Reading a minibinder's interface with a COQ9 domain

The starting design is an 82-residue minibinder that lays two helices against a largely helical surface of its target, a COQ9 C-terminal domain-containing protein from Rhodospirillales.

Target sequence: MSVAATDGQPPEIVESLFPSGVPGAMEAWCDLADREMAEAADLSGLRTPQRVRTLIATRLRLARPDKEAVRLALARQALPWNARLAARTLARTVSAIWEAAGDRSDDLSWYTRRATLAGLYGSVLAYWMGDPSEDDAATLAFLDRQLARLARMQKPGKVA

Starting binder sequence: SDKLEKLFEKAIQFFFILLLLLRNLGKNGDTREEFIDKFFYDFIEFILKVDDDGGDNFDELFEDFESKLLKVYYKNIKKNRR

This is the structural model for those sequences.
């Protein structure tokens, strides 16, 4: 086993470098999580709403063992002096979800699709942080309700 | 297109505003869920209106969304008071 390839030897040094407010460590963690999400999700045969659902569900499942650390990190990023970095890391995650889902043209522009996904993913994360259910069951039910709502809101011509 | 790019930036900023507002609400799960549900609906409605309008009335639509969000927030704070 190669110790040099797998870790920082002192655990406090790793925590000191990453969780104590070093912006690059938070970005690296989010970037790794984005890549693991894209690799772990099986999107074959799915249409775009179900690809988005599967990607979000996969990201939550992979983060579940670390949920308390994620909650604390997000609470620290909500402070005003960290807000710009936190916005950039969220934007990267939203872009990674959409790229993995495929940019399938509908009647919405590229920027509007990303803003919509940011709203969806942000709402799901906010729900998830308070969700005590096993296997994220309540959060995934919430996600399914919001995807159905999005489909109705975007159908349109309804009143035009 | 500059207005629509601004829309994406606002979506990201409002995620973090949502997190701040949720910390100020109590730990009542029903109140928290109701606020997140209303926030999501109102935010997506705003995004879709901006897209449908091509961004021409962005500032007016943003102010309307913000007013709705603050009303829901203050209603939920009052529910948490005894």
């Amino acid at each position: 086993m190669s110790v040099a390839a797998t870790d920082g030897q002192p655990p406090e040094i790793v925590e000191s470098l990453f969780p104590s407010g070093v912006p690059g460590a938070m970005e690296a963690w989010c970037d790794l999580a984005d890549r693991e999400m894209a690799e772990a999700a099986d999107l074959s045969g799915l249409r775009t709403p179900q690809r988005v659902r599967t990607l979000i569900a996969t990201r939550l499942r992979l983060a579940r063992p670390d949920k308390e650390a994620v909650r604390l990190a997000l609470a620290r990023q909500a402070l005003p002096w960290n807000a710009r970095l936190a916005a950039r890391t969220l934007a990267r995650t939203v872009s990674a979800i959409w790229e993995a889902a495929g940019d399938r043209s509908d009647d919405l522009s590229w920027y509007t699709r990303r803003a919509t996904l940011a709203g969806l993913y942000g709402s799901v994360l906010a729900y998830w942080m308070g969700d005590p259910s096993e296997d994220d069951a309540a959060t995934l039910a919430f996600l399914d309700r919001q995807l159905a709502r999005l489909a109705r809101m975007q159908k349109p011509g309804k009143v035009a | 297109s500059d207005k629509l790019e601004k829309l994406f930036e606002k979506a990201i900023q409002f995620f973090f505003i949502l997190l701040l507002l949720l910390r100020n609400l109590g730990k009542n799960g029903d109140t928290r869920e109701e606020f997140i549900d209303k926030f999501f609906y109102d935010f997506i409605e705003f995004i879709l209106k901006v897209d449908d309008d091509g961004g021409d009335n962005f500032d007016e639509l943003f102010e309307d969304f913000e007013s709705k969000l603050l009303k829901v927030y203050y209603k939920n704070i009052k529910k948490n008071r005894r």

The binder's first helix presents a greasy stripe, including Phe8, Ile12, Phe15 and Phe16, to the target's Ala86, Ala87, Leu90 and their neighbors. Its second helix sets Ile36, Phe40, Phe43, Ile44 and Ile47 along the target helix that carries Ala115, Gly119 and Ser123. Around this core, the binder's Asp37 forms a salt bridge with the target's Arg149, and its Asp51 hydrogen-bonds to the target's Thr112.

Every structure and outcome here comes from computation, with nothing measured in the laboratory. Each candidate is made from the best design so far, called the parent, and compared with it. Mutations always refer to the binder.

What happens when L7I and I12V are made together in the first helix? The candidate ranks about the same, so the parent stays. Leu7 rests against the target's Ala115, which isoleucine only grazes. Valine at position 12 keeps the target's Ala87 and Leu90 and adds Ala86, while the binder's Glu33 loses a hydrogen bond to the target's Tyr127. All these side chains are aliphatic, and the small gains and losses may simply cancel.

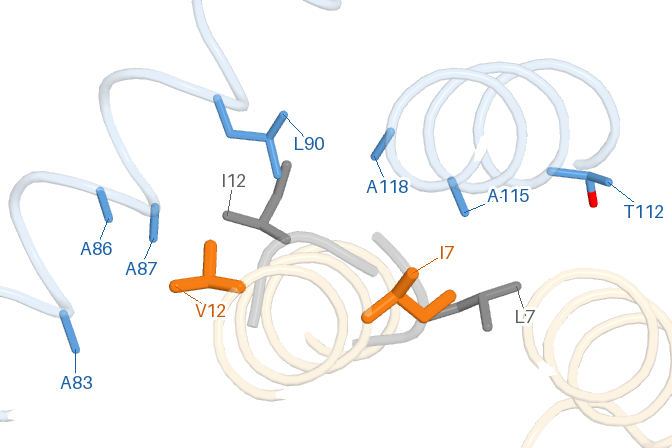
I12V and L7I near the target's Ala86, Ala87, Leu90 and Ala115, with old side chains gray, new ones orange and target residues blue. In every panel, a dashed line is a polar contact in that particular model; only those that persist from model to model count as bonds in the text.

Does F16I, replacing a ring in the first helix with a branched chain, make a difference? Predicted affinity is essentially unchanged, and the mutation is dropped. Phe16 touches the target's Gln77 and Ala86, whereas isoleucine touches Ala78 and Ala86. In this pose, either hydrophobic shape seems able to cover the patch.

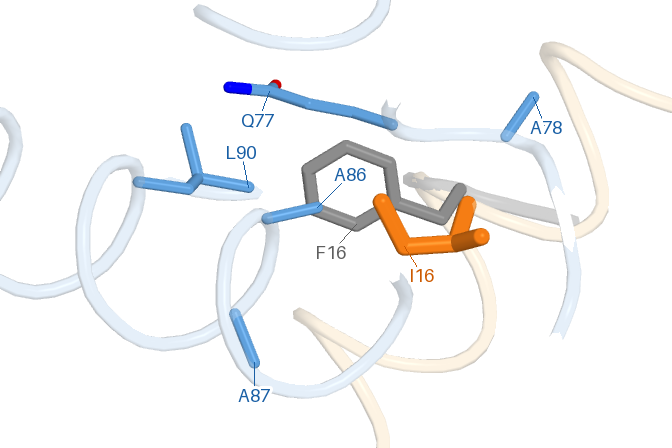
F16I beside the target's Gln77, Ala78 and Ala86.

How does the binder fare with L4I in its first helix and Y41P in its second? It ranks level with the parent, which is kept. Ile4 retains leucine's contact with the target's Tyr111 and adds Leu108. Pro41 still meets the target's Arg149 but lacks tyrosine's reach to Met153. The binder also resettles, its Phe8 leaving the target's Ala91 and Arg114 for Tyr111 and Thr112. Proline usually strains a helix, and the contacts do not say why the pair costs nothing overall.

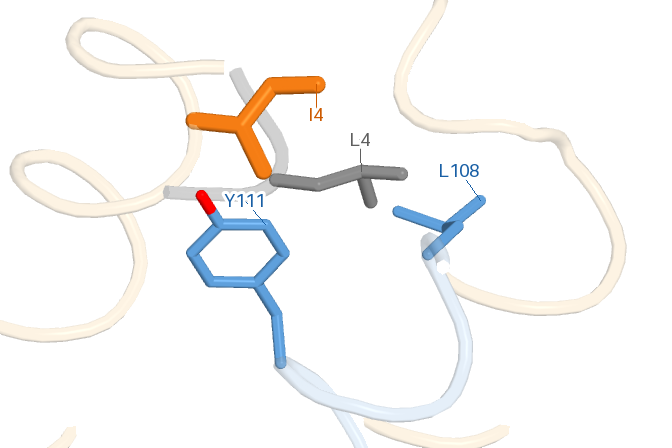
L4I near the target's Leu108 and Tyr111, with the old binder laid onto the new pose.

What about I47F, which puts a ring into the second helix? The candidate ranks far worse and is discarded. Ile47 sits against the target's Ala115, but with phenylalanine the binder cannot be placed reliably, so there are no new contacts to read. A plausible inference is that the helices come too close here to admit a bulky ring.

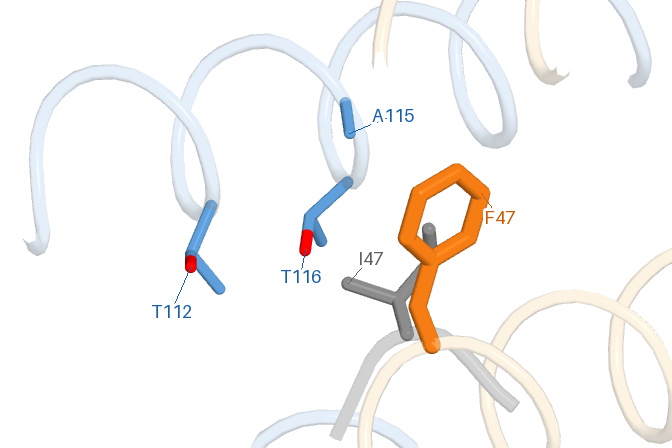
I47F with the target's Thr112, Ala115 and Thr116.

And the opposite exchange one turn away, F43I? This is predicted to diminish binding sharply, and the parent stands. Phe43 lies over the target's Gly119, while the isoleucine version yields no trustworthy arrangement of the complex. Glycine has no side chain and leaves an open stretch of helix surface, which a flat ring probably covers better than a short, branched chain.

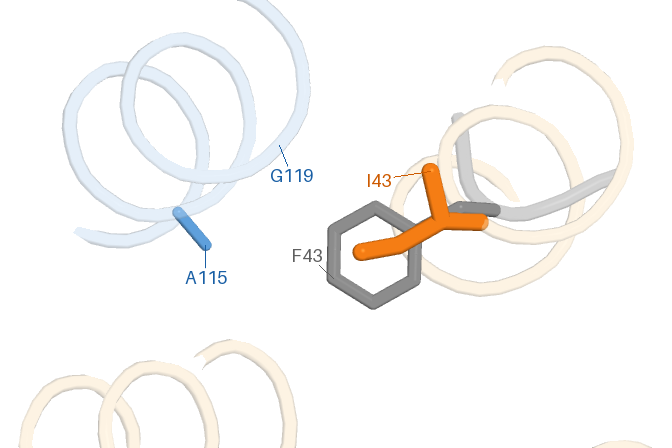
F43I with the target's Ala115 and Gly119.

Does it matter if Y41F removes a single hydroxyl from the second helix? Predicted affinity is higher, and this candidate becomes the parent. Both rings contact the target's Arg149 and Met153, so the local contacts do not explain the gain. The binder does settle differently: its Phe8 trades the target's Ala91 for Tyr111, its Ile12 gains Ala115 and Ala118, and its Leu4 and Leu7 lose their partners. A similar movement accompanied the proline candidate without benefit, so the new seating may help only with a ring retained at position 41.

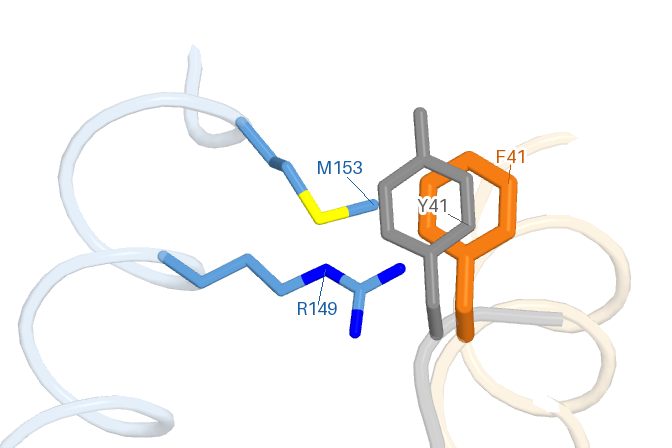
Y41F beside the target's Arg149 and Met153.

What does F40L do in the middle of the second helix? It ranks better and is carried forward. Leucine keeps phenylalanine's contacts with the target's Gly119, Leu120 and Gln146 but gives up Ser123 and Leu150. Elsewhere the binder's Leu4 reaches the target's Tyr111 and its Phe8 reaches Thr112, although Asp51 loses its hydrogen bond. The smaller side chain may fit more comfortably between the target's helices, a reminder that touching more residues need not mean fitting better.

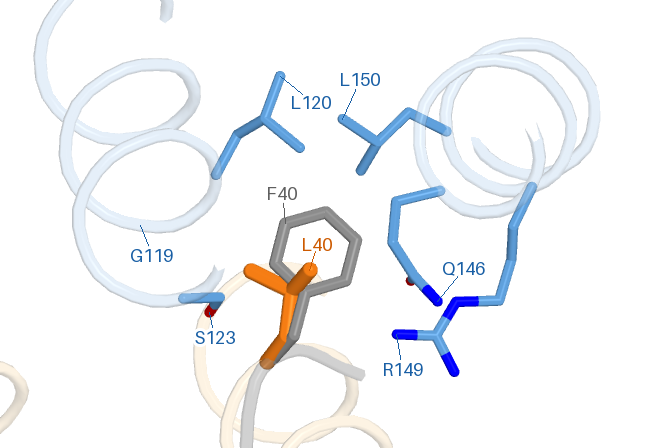
F40L among the target's Gly119, Leu120, Ser123, Gln146 and Leu150.

How do S1A, at the binder's tip, and I36M, in its second helix, perform together? Predicted affinity is far lower, so neither is kept. In the parent, Ser1 makes a backbone hydrogen bond to the target's Tyr111, and Ile36 nestles among Ser123, Ala126, Tyr127 and Phe142. The candidate's placement is too uncertain to interpret. Alanine has the same backbone as serine, which makes the long, flexible methionine the likelier cause, but neither mutation is tested alone.

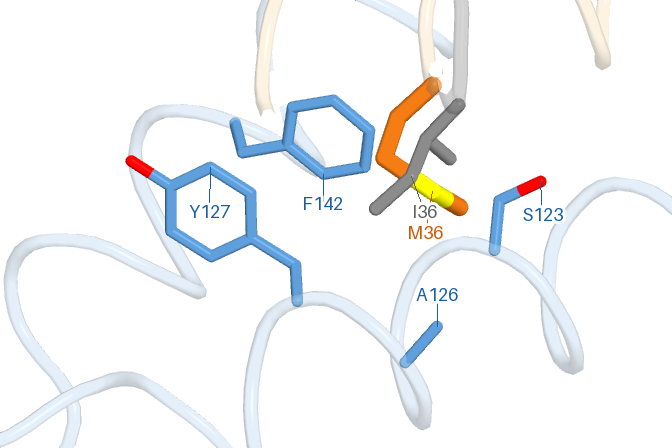
I36M among the target's Ser123, Ala126, Tyr127 and Phe142.

What comes of placing a valine in each helix, with R23V and I47V? The pair is predicted to boost binding and passes into the parent. Arg23 touches the target's Met129, and valine adds Ala126, offering a nonpolar group to nonpolar neighbors. Val47 holds the same partners as isoleucine, the target's Thr112 and Ala115. The binder's Asp51 recovers its hydrogen bond to Thr112, while its Leu4 and Phe8 shed some contacts. The credit cannot be divided, though valine at position 47 fits the idea that space there is tight.

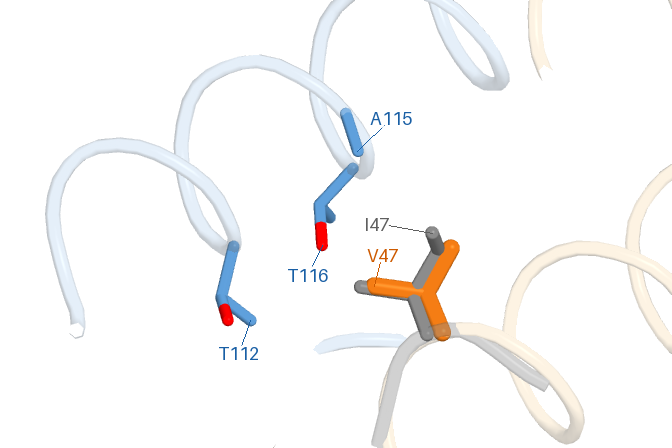
I47V beside the target's Thr112, Ala115 and Thr116.

Do the larger side chains of V23M and L48Y, one in each helix, change the ranking? It barely moves, and the parent is retained. Met23 meets the target's Ala126 and Met129 just as valine does. Tyr48 keeps leucine's contacts with the target's Met153 and Gln154 and adds Thr112, and the binder's Asp51 and Asp52 form salt bridges with the target's Lys155. Such bridges may be worth little if water competes for the charges.

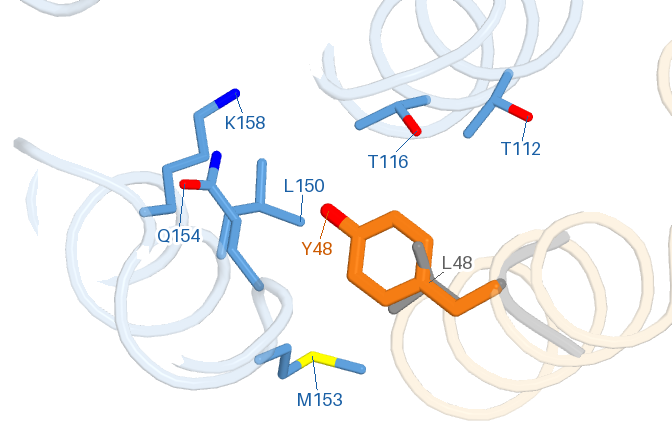
L48Y near the target's Thr112, Met153 and Gln154.

What if F16Y and I17Q add polar groups side by side in the first helix? The candidate ranks better, and both mutations are adopted. Tyr16 covers the target's Ala86, Leu90 and Gly122, as Phe16 does in the parent. Gln17 preserves isoleucine's contact with the target's Ala83 and adds a hydrogen bond to the backbone of Ala78, while the binder's Arg32 gains contact with the target's Gly130. The new hydrogen bond is an appealing explanation, but this comparison cannot separate the two mutations.

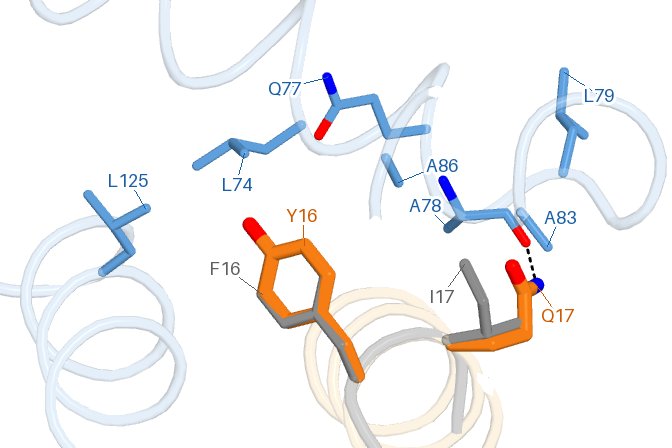
F16Y and I17Q near the target's Ala78, Ala83 and Ala86.

How does N24L in the first helix combine with D37E in the second? Predicted affinity holds steady, and the parent is unchanged. Leu24 touches the target's Ala75, as asparagine does. Asp37 hydrogen-bonds to the target's Gln146 and holds Arg149 through a salt bridge and a backbone hydrogen bond, whereas the longer glutamate merely leans on Gln146. Either this polar network contributes little or the leucine makes up for its loss.

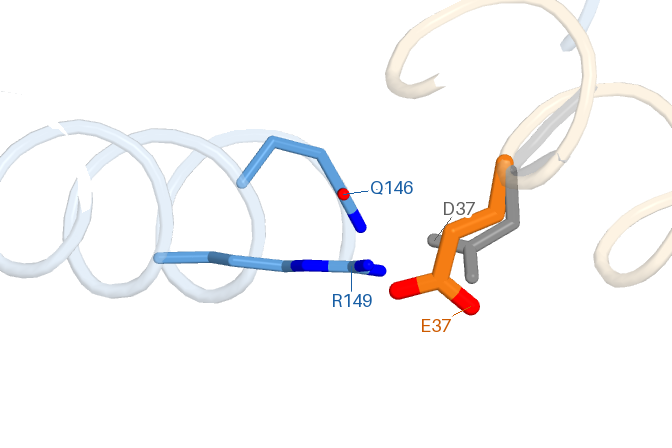
D37E beside the target's Gln146 and Arg149.

What does N24L do by itself? It ranks alongside the parent and is set aside. Leucine again keeps the contact with the target's Ala75, while the binder's Gln13 picks up the target's Arg84 and its Arg32 loses Gly130. With no benefit from leucine alone, compensation looks unlikely, which suggests that the Asp37 network is dispensable.

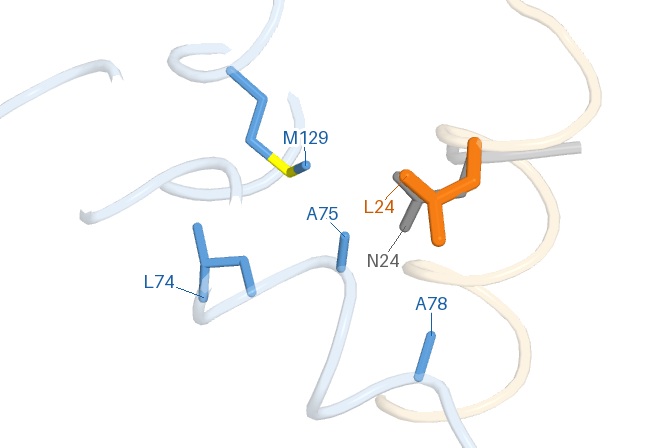
N24L near the target's Leu74, Ala75, Ala78 and Met129.

How does a different ring in the first helix, Y16H, compare? Predicted affinity is lower, so tyrosine stays. Histidine still touches the target's Ala86 and Leu90 but no longer reaches Gly122. Since isoleucine was tolerated here in the earlier pose, size may not be the whole story, and histidine's polar ring probably suits this nonpolar patch poorly.

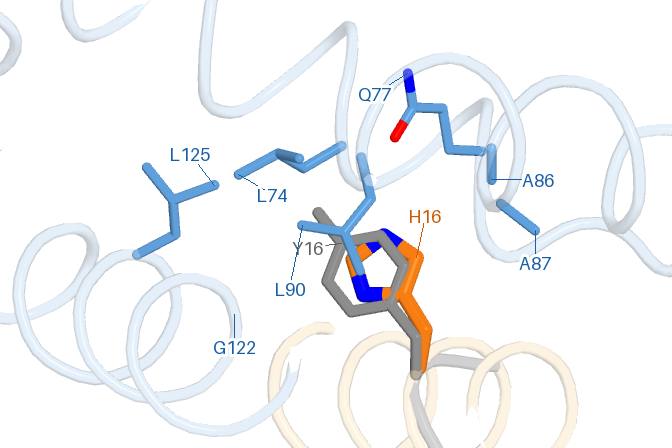
Y16H with the target's Ala86, Leu90 and Gly122.

What follows when Y16F restores the original ring and L48K adds a charge to the second helix? This candidate ranks worse and is not kept. Phe16 has the same target partners as tyrosine: Ala86, Leu90 and Gly122. Lys48 retains the target's Met153 but loses Gln154, and the binder's Asp51 loses its hydrogen bond to the target's Thr112. Lysine may be unwelcome beside a methionine and near the target's positive Lys155, but the missing hydroxyl could also contribute.

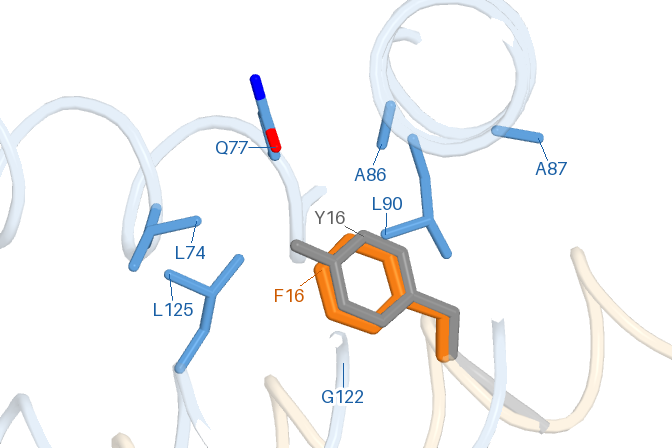
Y16F with the target's Ala86, Leu90 and Gly122.

What is the effect of shortening a side chain in the first helix with F15V? It is predicted to diminish binding greatly, and the parent is kept. Phe15 covers the target's Gly119, whereas valine ends up against Leu90 and Gly122 as the binder slides. The binder's Ile12 loses the target's Ala115 and Ala118, and its Phe8 leaves Tyr111 to return to Ala91 and Arg114. As at position 43, a broad ring over glycine appears to hold the binder in place.

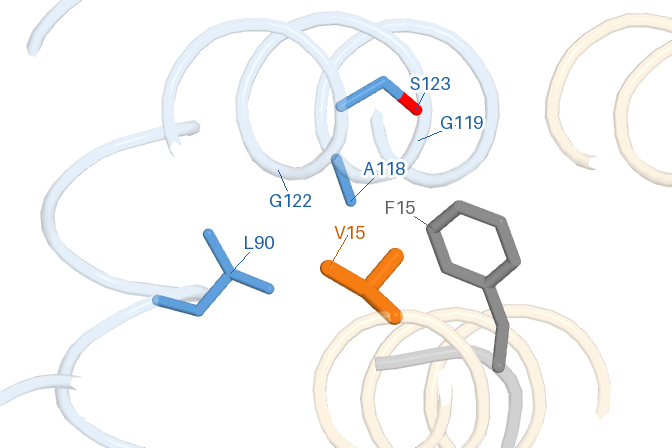
F15V with the target's Leu90, Gly119 and Gly122.

The best design overall carries F16Y, I17Q, R23V, F40L, Y41F and I47V. It ranks far better than the start, and its interface is predicted with confidence.

Final binder sequence: SDKLEKLFEKAIQFFYQLLLLLVNLGKNGDTREEFIDKFLFDFIEFVLKVDDDGGDNFDELFEDFESKLLKVYYKNIKKNRR

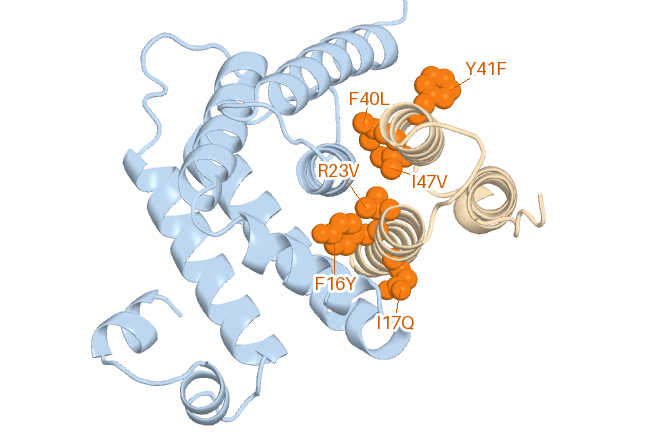
The final complex, with the target pale blue, the binder pale orange and the side chains that differ from the start as orange spheres.

For this target, the predictions favor a binder that closely covers the small residues from Ala115 to Ala126. Binder positions 15 and 43 want phenylalanine over the target's Gly119, and short, branched replacements should be avoided. Position 40 prefers leucine to phenylalanine, and position 47 suits valine or isoleucine rather than a ring. Isoleucine is the safer choice at position 36, though the evidence comes from a paired mutation.

Around that core, the predictions favor phenylalanine at binder position 41, against the target's Arg149 and Met153, and tyrosine over histidine at position 16. Valine at 23 and a glutamine at 17 that reaches the target's backbone both belong to improved pairs, while lysine at 48 belongs to a weaker one. Salt bridges come and go with little predicted effect, so this surface seems to reward well-fitted nonpolar side chains above added charge.